Tuning a nanobody against an Alicyclobacillus cupin

The surface covered by this nanobody, on a cupin domain-containing protein from Alicyclobacillus, includes a loop near the N-terminus, neighbouring strands with both hydrophobic and charged side chains, and a histidine-bearing loop. All structures and binding effects here are inferred by computation, not observed in experiments.

Target: MAKLVKTADLAWEPTNVEGIAGKSLIQFAEGTAKLIRLEPGARYPNHQHPKRTEYAYVLSGNAILTVGDEELEATVGDFLMFPTDTPHALANRSDGDAVLFVGAVYHSDTDH

Starting nanobody: QVQLVESGGGSVQAGGSLRLSCAASGNTDILYAMGWFRQGPGKEREGVASINTRTGRTYYTDSVKGRFTISQDNAKNTIYLQMNSLKPEDTAMYFCAGDDDDLTPVFRVSAYKYWGRGTQVTVSS

Predicted structure:
């Protein structure tokens, strides 16, 4: 069933993380999709999600992905896959907003 | 699987106080965001207060700021809503909600995967 969402018409809503706002697009049991906006200096602290694979695409601005001691700078057009077995963090260390599309696929528990 | 059970609802006169509790059970380690929503007679369900369970950061809607306080007891996997200076317009079914993603909008109903059955709060004038 096709559904067009004009994300420019959605309001940015606060999330439970300081300096990060979101626009929810898909919220199914099997997976999610959203936009996030990181204000300058915003940090999403170190975390991991063993039951889901997250991925992101940079729509504007710059973001720093930290995995262990490694830092990777992502810019417009870059795709990020977040490791499920290693804690990782995301930050905006620039002077402008960073906007990313973030998706997730939840791993099935059908074995149980 | 996560189960959320609310308690503490009841009837109170305007100006009074109530404290709601929401006990989480099951796989509670996945709950990064928790919050309270309410649905008044003939109205849509709306956000009230939210908490990031890892950092303790809280958010409140404007209509309850300064009157309501969300808090948590991580040892008991429980969040609370202290409601002070209650008004008749606070009358609603109050629902506890939780999600495994703290990067979703705090007051969007569709962003939360886990819900309790609700507890009624009635404020008489």
């Amino acid at each position: 069933m096709a559904k067009l969402v004009k994300t420019a018409d959605l309001a940015w809503e606060p999330t439970n993380v300081e300096g990060i706002a979101g626009k929810s697009l898909i919220q199914f049991a099997e997976g999610t999709a959203k936009l996030i906006r990181l204000e300058p200096g915003a940090r999403y602290p170190n975390h991991q999600h063993p039951k889901r694979t997250e991925y992101a695409y940079v729509l504007s601005g710059n973001a720093i992905l930290t995995v262990g001691d490694e830092e990777l700078e992502a810019t417009v057009g870059d795709f990020l896959m977040f490791p499920t077995d290693t804690p990782h963090a995301l930050a905006n260390r620039s002077d402008g907003d960073a906007v990313l599309f973030v998706g997730a696929v939840y791993h099935s528990d059908t074995d149980h | 699987q996560v189960q959320l059970v609310e308690s503490g609802g009841g009837s109170v006169q305007a100006g009074g106080s109530l404290r709601l509790s929401c006990a989480a059970s099951g796989n509670t380690d996945i709950l990064y965001a928790m919050g309270w929503f309410r649905q008044g007679p003939g109205k849509e369900r709306e956000g009230v207060a939210s908490i990031n369970t890892r950092t303790g950061r809280t958010y409140y809607t404007d209509s309850v700021k300064g009157r309501f306080t969300i808090s948590q007891d991580n040892a008991k996997n429980t969040i609370y809503l202290q409601m002070n200076s209650l008004k008749p317009e606070d009358t609603a079914m109050y629902f506890c909600a939780g999600d495994d993603d703290d990067l979703t909008p705090v007051f969007r109903v569709s962003a939360y995967k886990y819900w309790g059955r609700g507890t009624q709060v009635t404020v008489s004038s």

Numbering runs sequentially along each chain, without an antibody scheme. Substituted residues belong to the binder, and the partners they touch belong to the target. Each trial modifies the parent, the best design so far.

Q: In CDR3, Leu103 lies against target Val17, Ile20 and Tyr44, while Thr104 skims the N-terminal loop and Lys34. Is Leu103→Phe/Thr104→Asn a help, a hindrance or neither?

A: A predicted hindrance, and the parent stays. The variant has no reliable modelled placement. Phenylalanine may crowd leucine's hydrophobic niche, but either substitution could be responsible.

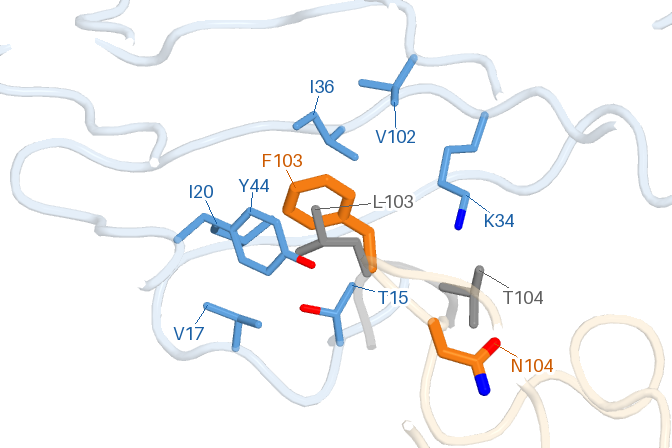
Leu103→Phe/Thr104→Asn near target Val17, Ile20 and Tyr44, with old side chains gray, new ones orange and target residues blue. Only one of the repeated predictions is pictured each time, with dashes for its possible hydrogen bonds; only those that persist from model to model count as bonds in the text.

Q: In CDR2, Ile51 grazes target Asn16 and Arg57 forms a salt bridge with Glu18. How does Ile51→Leu/Arg57→Gly affect recognition?

A: Predicted recognition is essentially unchanged, so the parent stands. Leu51's backbone hydrogen-bonds to Asn16, while glycine gives up Glu18. The salt bridge may be dispensable, or its loss offset.

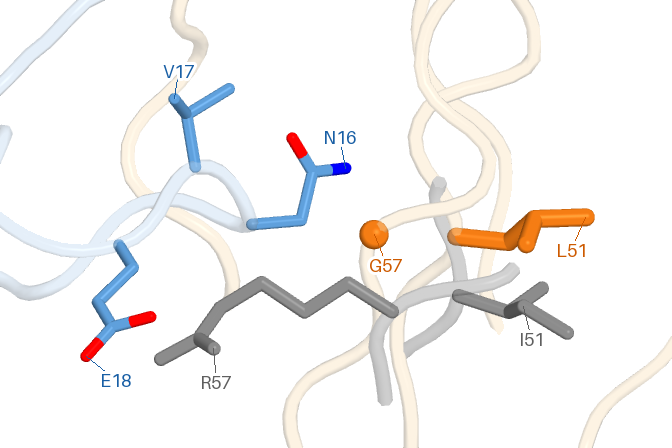
Ile51→Leu/Arg57→Gly beside target Asn16, Val17 and Glu18.

Q: Ser110 and Ala111 in CDR3 only brush target Gln27. Does Ser110→Tyr/Ala111→Leu enhance affinity, reduce it or leave it alone?

A: It is computed to be affinity-neutral and is not kept. Leu111 meets Ser24 and Gln27, bonding to the latter through its backbone, while Tyr110 finds no lasting partner. Extra contact at this edge seems to buy little.

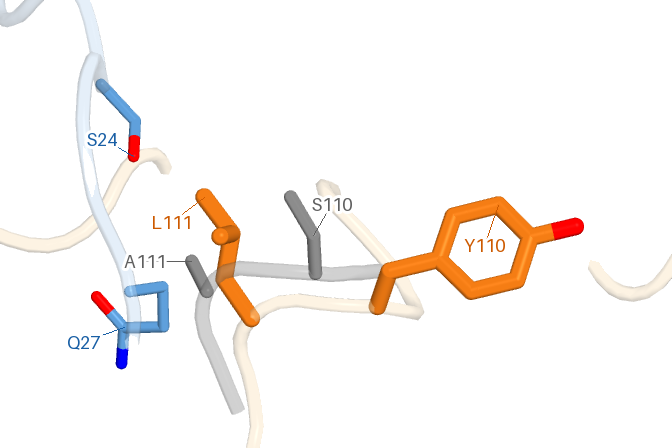
Ser110→Tyr/Ala111→Leu beside target Ser24 and Gln27.

Q: Lys113 in CDR3 rests against target Tyr106 and hydrogen-bonds to it. Would Lys113→Tyr be preferred over the parent?

A: No, the parent is predicted to bind better. The variant's position is too uncertain to read contacts from. A rigid ring may be a poor stand-in for lysine's flexible chain and charged tip.

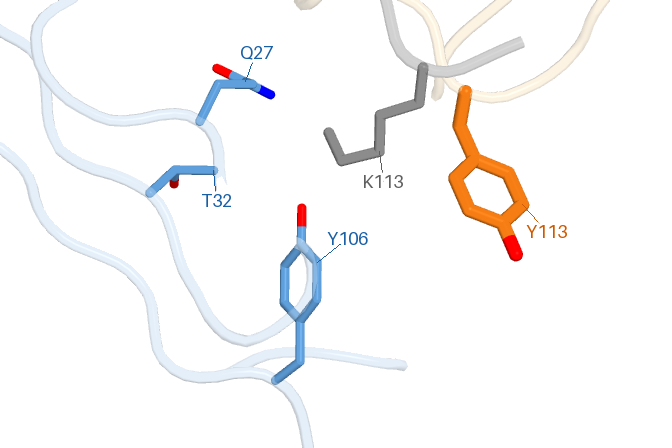
Lys113→Tyr near target Gln27, Thr32 and Tyr106.

Q: Tyr32 in CDR1 touches target His49 and hydrogen-bonds to the Gln48 backbone, and Tyr59 in CDR2 leans on Pro14. Does Tyr32→Phe/Tyr59→Trp help or harm?

A: It harms predicted binding and is dropped. Trp59 spreads across Pro14, Thr15 and Asn16, but Phe32 lacks the bonding hydroxyl and makes only glancing contact. That loss may outweigh the larger ring's reach.

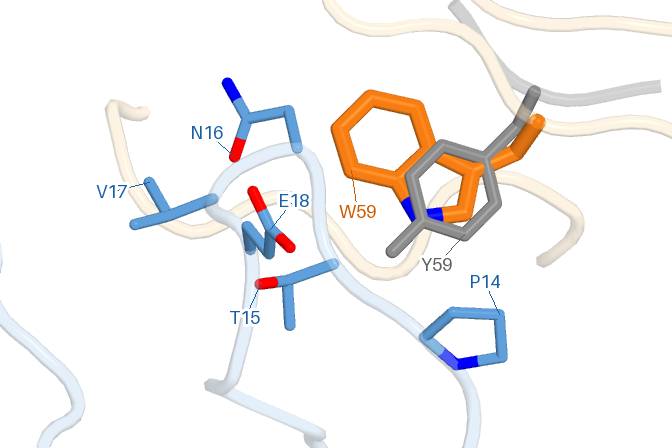
Tyr59→Trp beside the target loop from Pro14 to Glu18.

Q: Arg108 in CDR3 pairs with target Glu13, and Lys113 bonds to target Tyr106. What is the verdict on Arg108→Tyr/Lys113→Asn?

A: A hindrance in the prediction, so the parent remains. Tyr108 trades the salt bridge for contact with Ser24 and Gln27. Asn113 keeps a hydrogen bond to Tyr106 but no longer lies against it. Either loss could matter.

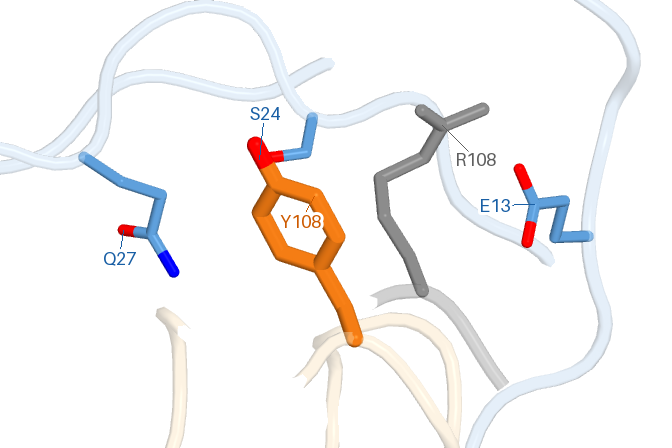
Arg108→Tyr near target Glu13, Ser24 and Gln27.

Q: Binder Val106 covers target Pro14, Thr15 and Asn16, with a backbone bond to Pro14, and Lys113 engages target Tyr106. What does Val106→Thr/Lys113→Met do to recognition?

A: Modelled recognition suffers, and the pair is set aside. Thr106 adds hydrogen bonds to the loop's backbone but loses packing against Pro14 and Thr15. Met113 touches Tyr106 without bonding. New polar bonds, which must compete with water, may not repay these losses.

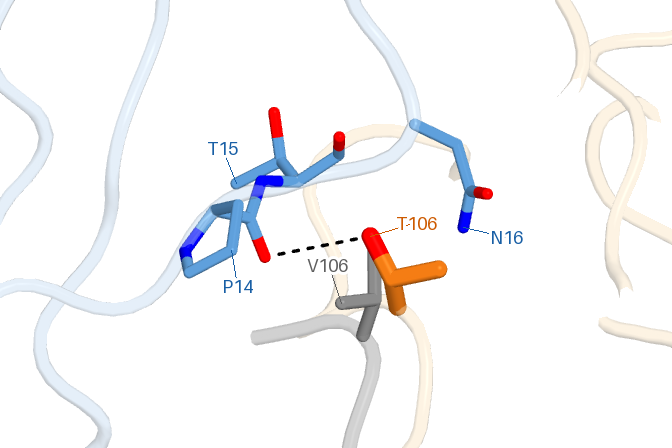
Val106→Thr beside target Pro14, Thr15 and Asn16.

Q: Binder Arg54 in CDR2 lightly touches target Tyr44, Asn46 and His47. Asp100 in CDR3 forms a salt bridge with target Arg52 and a hydrogen bond with Tyr106. How would you classify Arg54→Ala/Asp100→Thr?

A: Strongly affinity-reducing, by prediction, and discarded. No dependable bound arrangement emerges. Losing the better-connected aspartate is the likelier cause, though the trial does not isolate it.

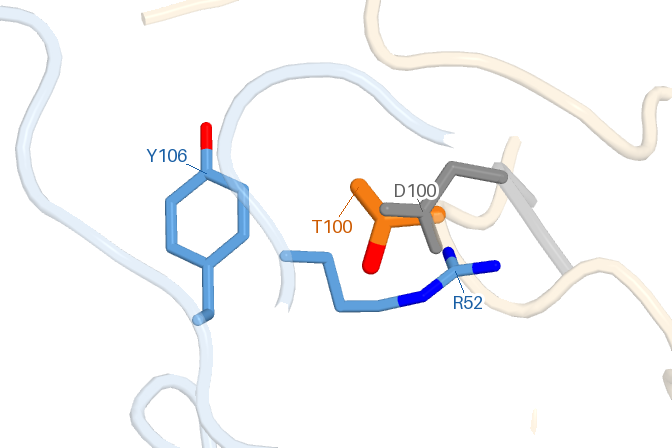
Asp100→Thr near target Arg52 and Tyr106.

Q: Asp102 in CDR3 touches target Val17, hydrogen-bonds to Tyr44 and pairs backbones with Asn16. Would Asp102→Glu be preferred?

A: Yes, it is predicted to bind better and becomes the parent. Glutamate keeps both bonds and releases Val17, while binder Leu103 gains contact with target Ile36. The longer chain may position the acid better, though these contacts do not settle the reason.

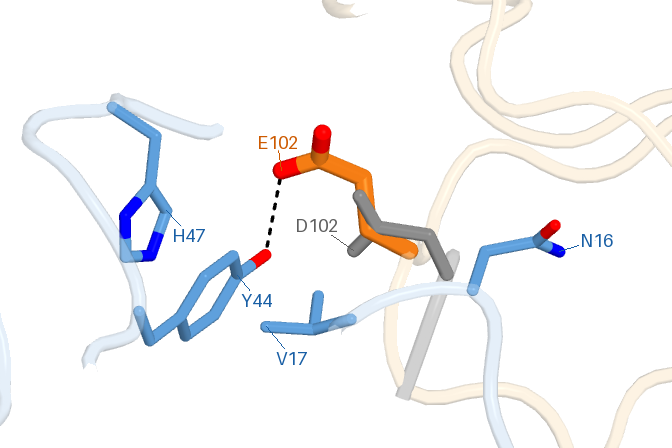
Asp102→Glu among target Asn16, Val17, Tyr44 and His47.

Q: Thr104 has only faint contact with the target's N-terminal loop, and Pro105 sits against Glu13. Does Thr104→Ile/Pro105→Ile help or harm?

A: It helps predicted binding, and both are carried forward. Ile104 nestles against Asn16 and bonds to it through the backbone, while Ile105 extends over Glu13, Gly22, Lys23 and Ser24. Branched hydrophobic chains probably fill this space better and favour an extended backbone.

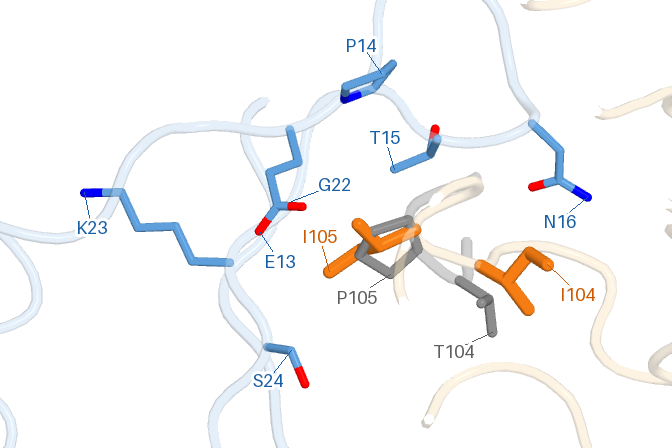
Thr104→Ile/Pro105→Ile near target Glu13 to Asn16 and Gly22 to Ser24.

Q: Ile104 now presses against target Asn16 and holds it by backbone hydrogen bonds. Is Ile104→Lys a help or a hindrance?

A: A large predicted hindrance, so isoleucine stays. The backbone bonds survive, but side-chain packing against Asn16 disappears. This suggests that the side chain matters in its own right, and a positive charge may be unwelcome here.

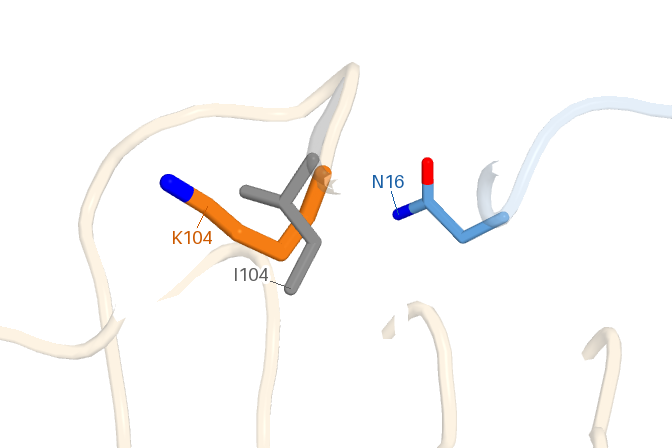
Ile104→Lys beside target Asn16.

Q: In the current parent, Glu102 touches target Tyr44 and His47, hydrogen-bonds to His49 and forms a salt bridge with Arg52. Ile104 lies on Asn16. How does Glu102→Trp/Ile104→Asn affect recognition?

A: Predicted recognition suffers badly, and the parent is retained. Trp102 contacts Tyr44, Pro45 and both histidines but loses the salt bridge and the His49 bond. Asn104 keeps only its backbone bonds. Aromatic bulk apparently cannot cover the combined losses.

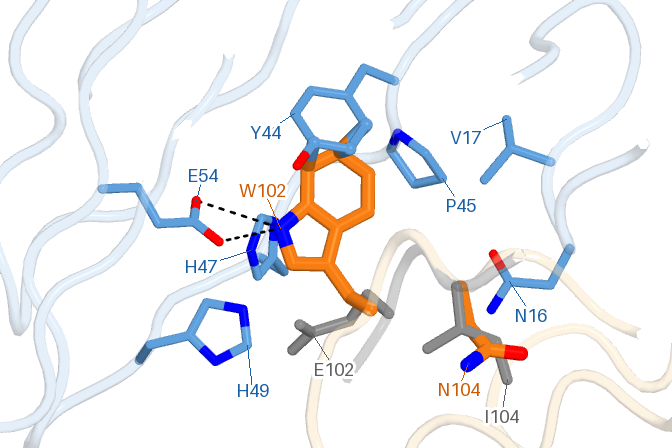
Glu102→Trp/Ile104→Asn near target Asn16, Tyr44, Pro45, His47 and His49.

Q: With Glu102 still paired to target Arg52 and Ile104 against Asn16, how should Glu102→Thr/Ile104→His be categorised?

A: As sharply affinity-reducing in the computation, and it is not adopted. Thr102 hydrogen-bonds to Tyr44 but loses His49 and Arg52. His104 still lies against Asn16, so the missing acid is a suspect, although histidine may also fit poorly.

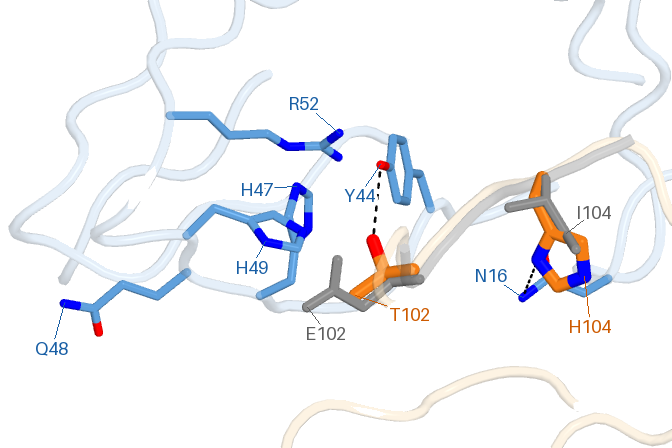
Glu102→Thr/Ile104→His near target Asn16, Tyr44, His49 and Arg52.

Q: Ile105 spans target Glu13, Gly22, Lys23 and Ser24. Would Ile105→Val be preferred?

A: No, the parent is expected to bind better. Valine, one carbon smaller, keeps Glu13 and Gly22 but misses Lys23 and Ser24. Reaching along that strand appears to count.

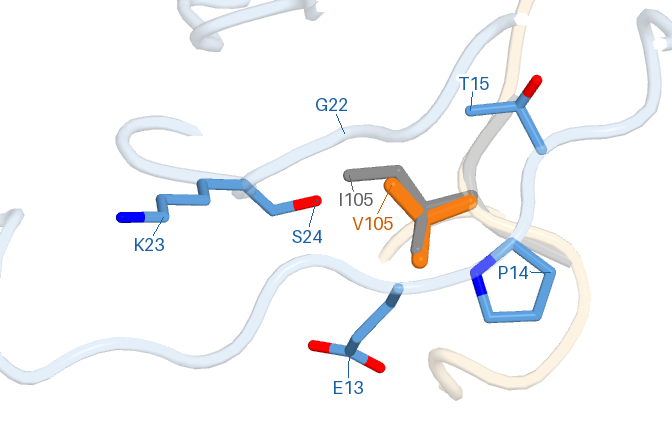
Ile105→Val near target Glu13 and Gly22 to Ser24.

Q: In CDR3, Asp101 makes salt bridges with target Lys34 and Arg52 but sits close to the like-charged Glu54. Phe107 touches Pro14. Does Asp101→Ala/Phe107→Trp help or harm?

A: Neither, really, according to the prediction, and the parent stays. Ala101 loses the salt bridges, while Trp107 keeps the Pro14 contact. Relief from repulsion by Glu54 may balance the loss, or tryptophan may compensate.

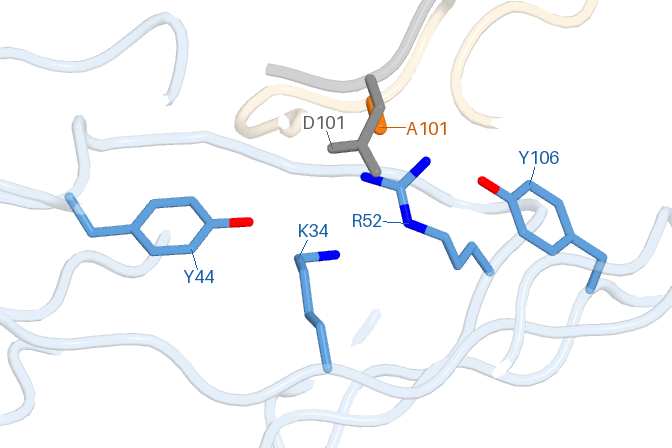
Asp101→Ala near target Lys34, Tyr44, Arg52 and Tyr106.

Q: Glu102 engages target His49 and Arg52, and Ile104 covers Asn16. What is the verdict on Glu102→Ile/Ile104→Thr?

A: A predicted hindrance, and it is left behind. Ile102 contacts Tyr44, Pro45 and His47 but offers Arg52 no charge, and Thr104 retains only backbone bonds to Asn16. Both losses plausibly contribute.

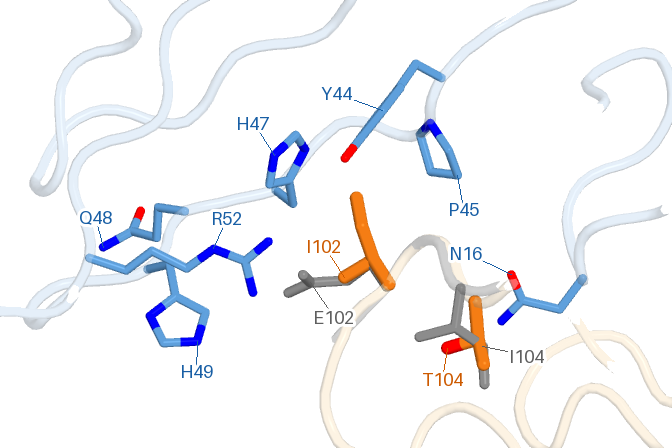
Glu102→Ile/Ile104→Thr near target Asn16, Tyr44, Pro45, His47 and Arg52.

Q: Arg57 forms its salt bridge with target Glu18, and Ser110 now rests against Gln27. What does Arg57→Tyr/Ser110→Asp do to recognition?

A: Predicted recognition improves, making this the new parent. Tyr57 lies along Asn16, Val17 and Glu18, Asp110 keeps the Gln27 contact, and binder Tyr59 shifts from Thr15 and Asn16 to Pro14. The ring's broad coverage may be worth more than the salt bridge, but the two substitutions cannot be credited separately.

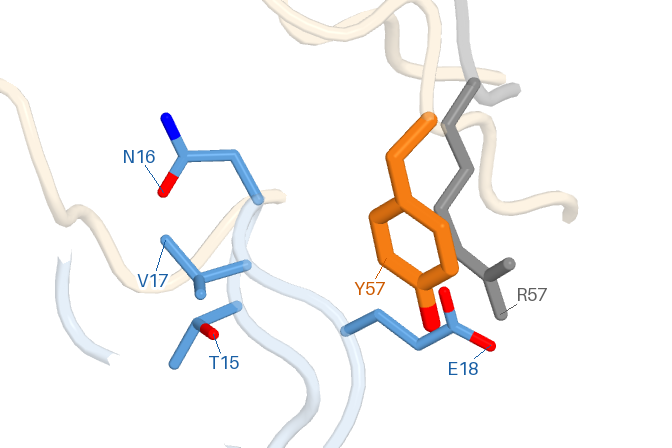
Arg57→Tyr beside the target loop from Thr15 to Glu18.

The best design overall carries Arg57→Tyr/Asp102→Glu/Thr104→Ile/Pro105→Ile/Ser110→Asp. It is predicted to bind far better than the starting nanobody, and its interface is modelled with confidence.

Final nanobody: QVQLVESGGGSVQAGGSLRLSCAASGNTDILYAMGWFRQGPGKEREGVASINTRTGYTYYTDSVKGRFTISQDNAKNTIYLQMNSLKPEDTAMYFCAGDDDELIIVFRVDAYKYWGRGTQVTVSS

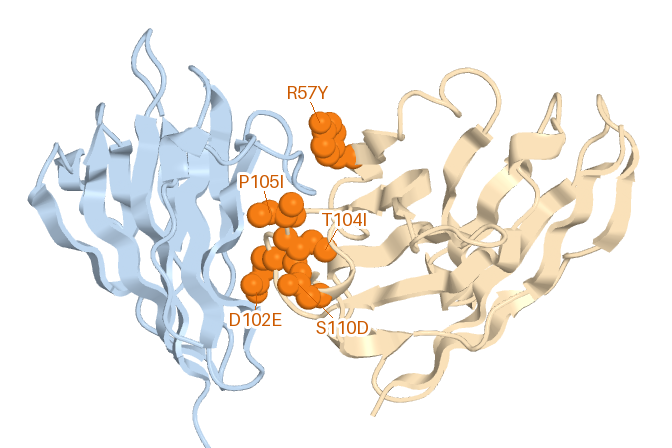
The final complex, with the target pale blue, the binder pale orange and side chains that differ from the start as orange spheres.

Against this target, the predictions favour a CDR3 that follows the N-terminal loop, with backbone hydrogen bonds from binder positions 102 and 104 to target Asn16, and from 106 to Pro14. Aliphatic side chains carry this stretch: Leu103 among target Val17, Ile20, Ile36 and Tyr44, Ile104 against Asn16, Ile105 reaching to Ser24, and Val106 over Pro14 and Thr15. Position 102 favours glutamate, whose long acidic chain can reach target His49 and Arg52. In CDR2, tyrosines at 57 and 59 suit the loop's surface, while the salt bridges from Arg57 and Asp101 look negotiable.

The predictions argue against lysine at 104, shortening 105 to valine and tyrosine at 113. On the weaker evidence of paired substitutions, they also discourage removing the acid at 100 or 102, enlarging Leu103, placing polar residues at 104 or 106, and giving up Tyr32's hydroxyl or Arg108's pairing with target Glu13.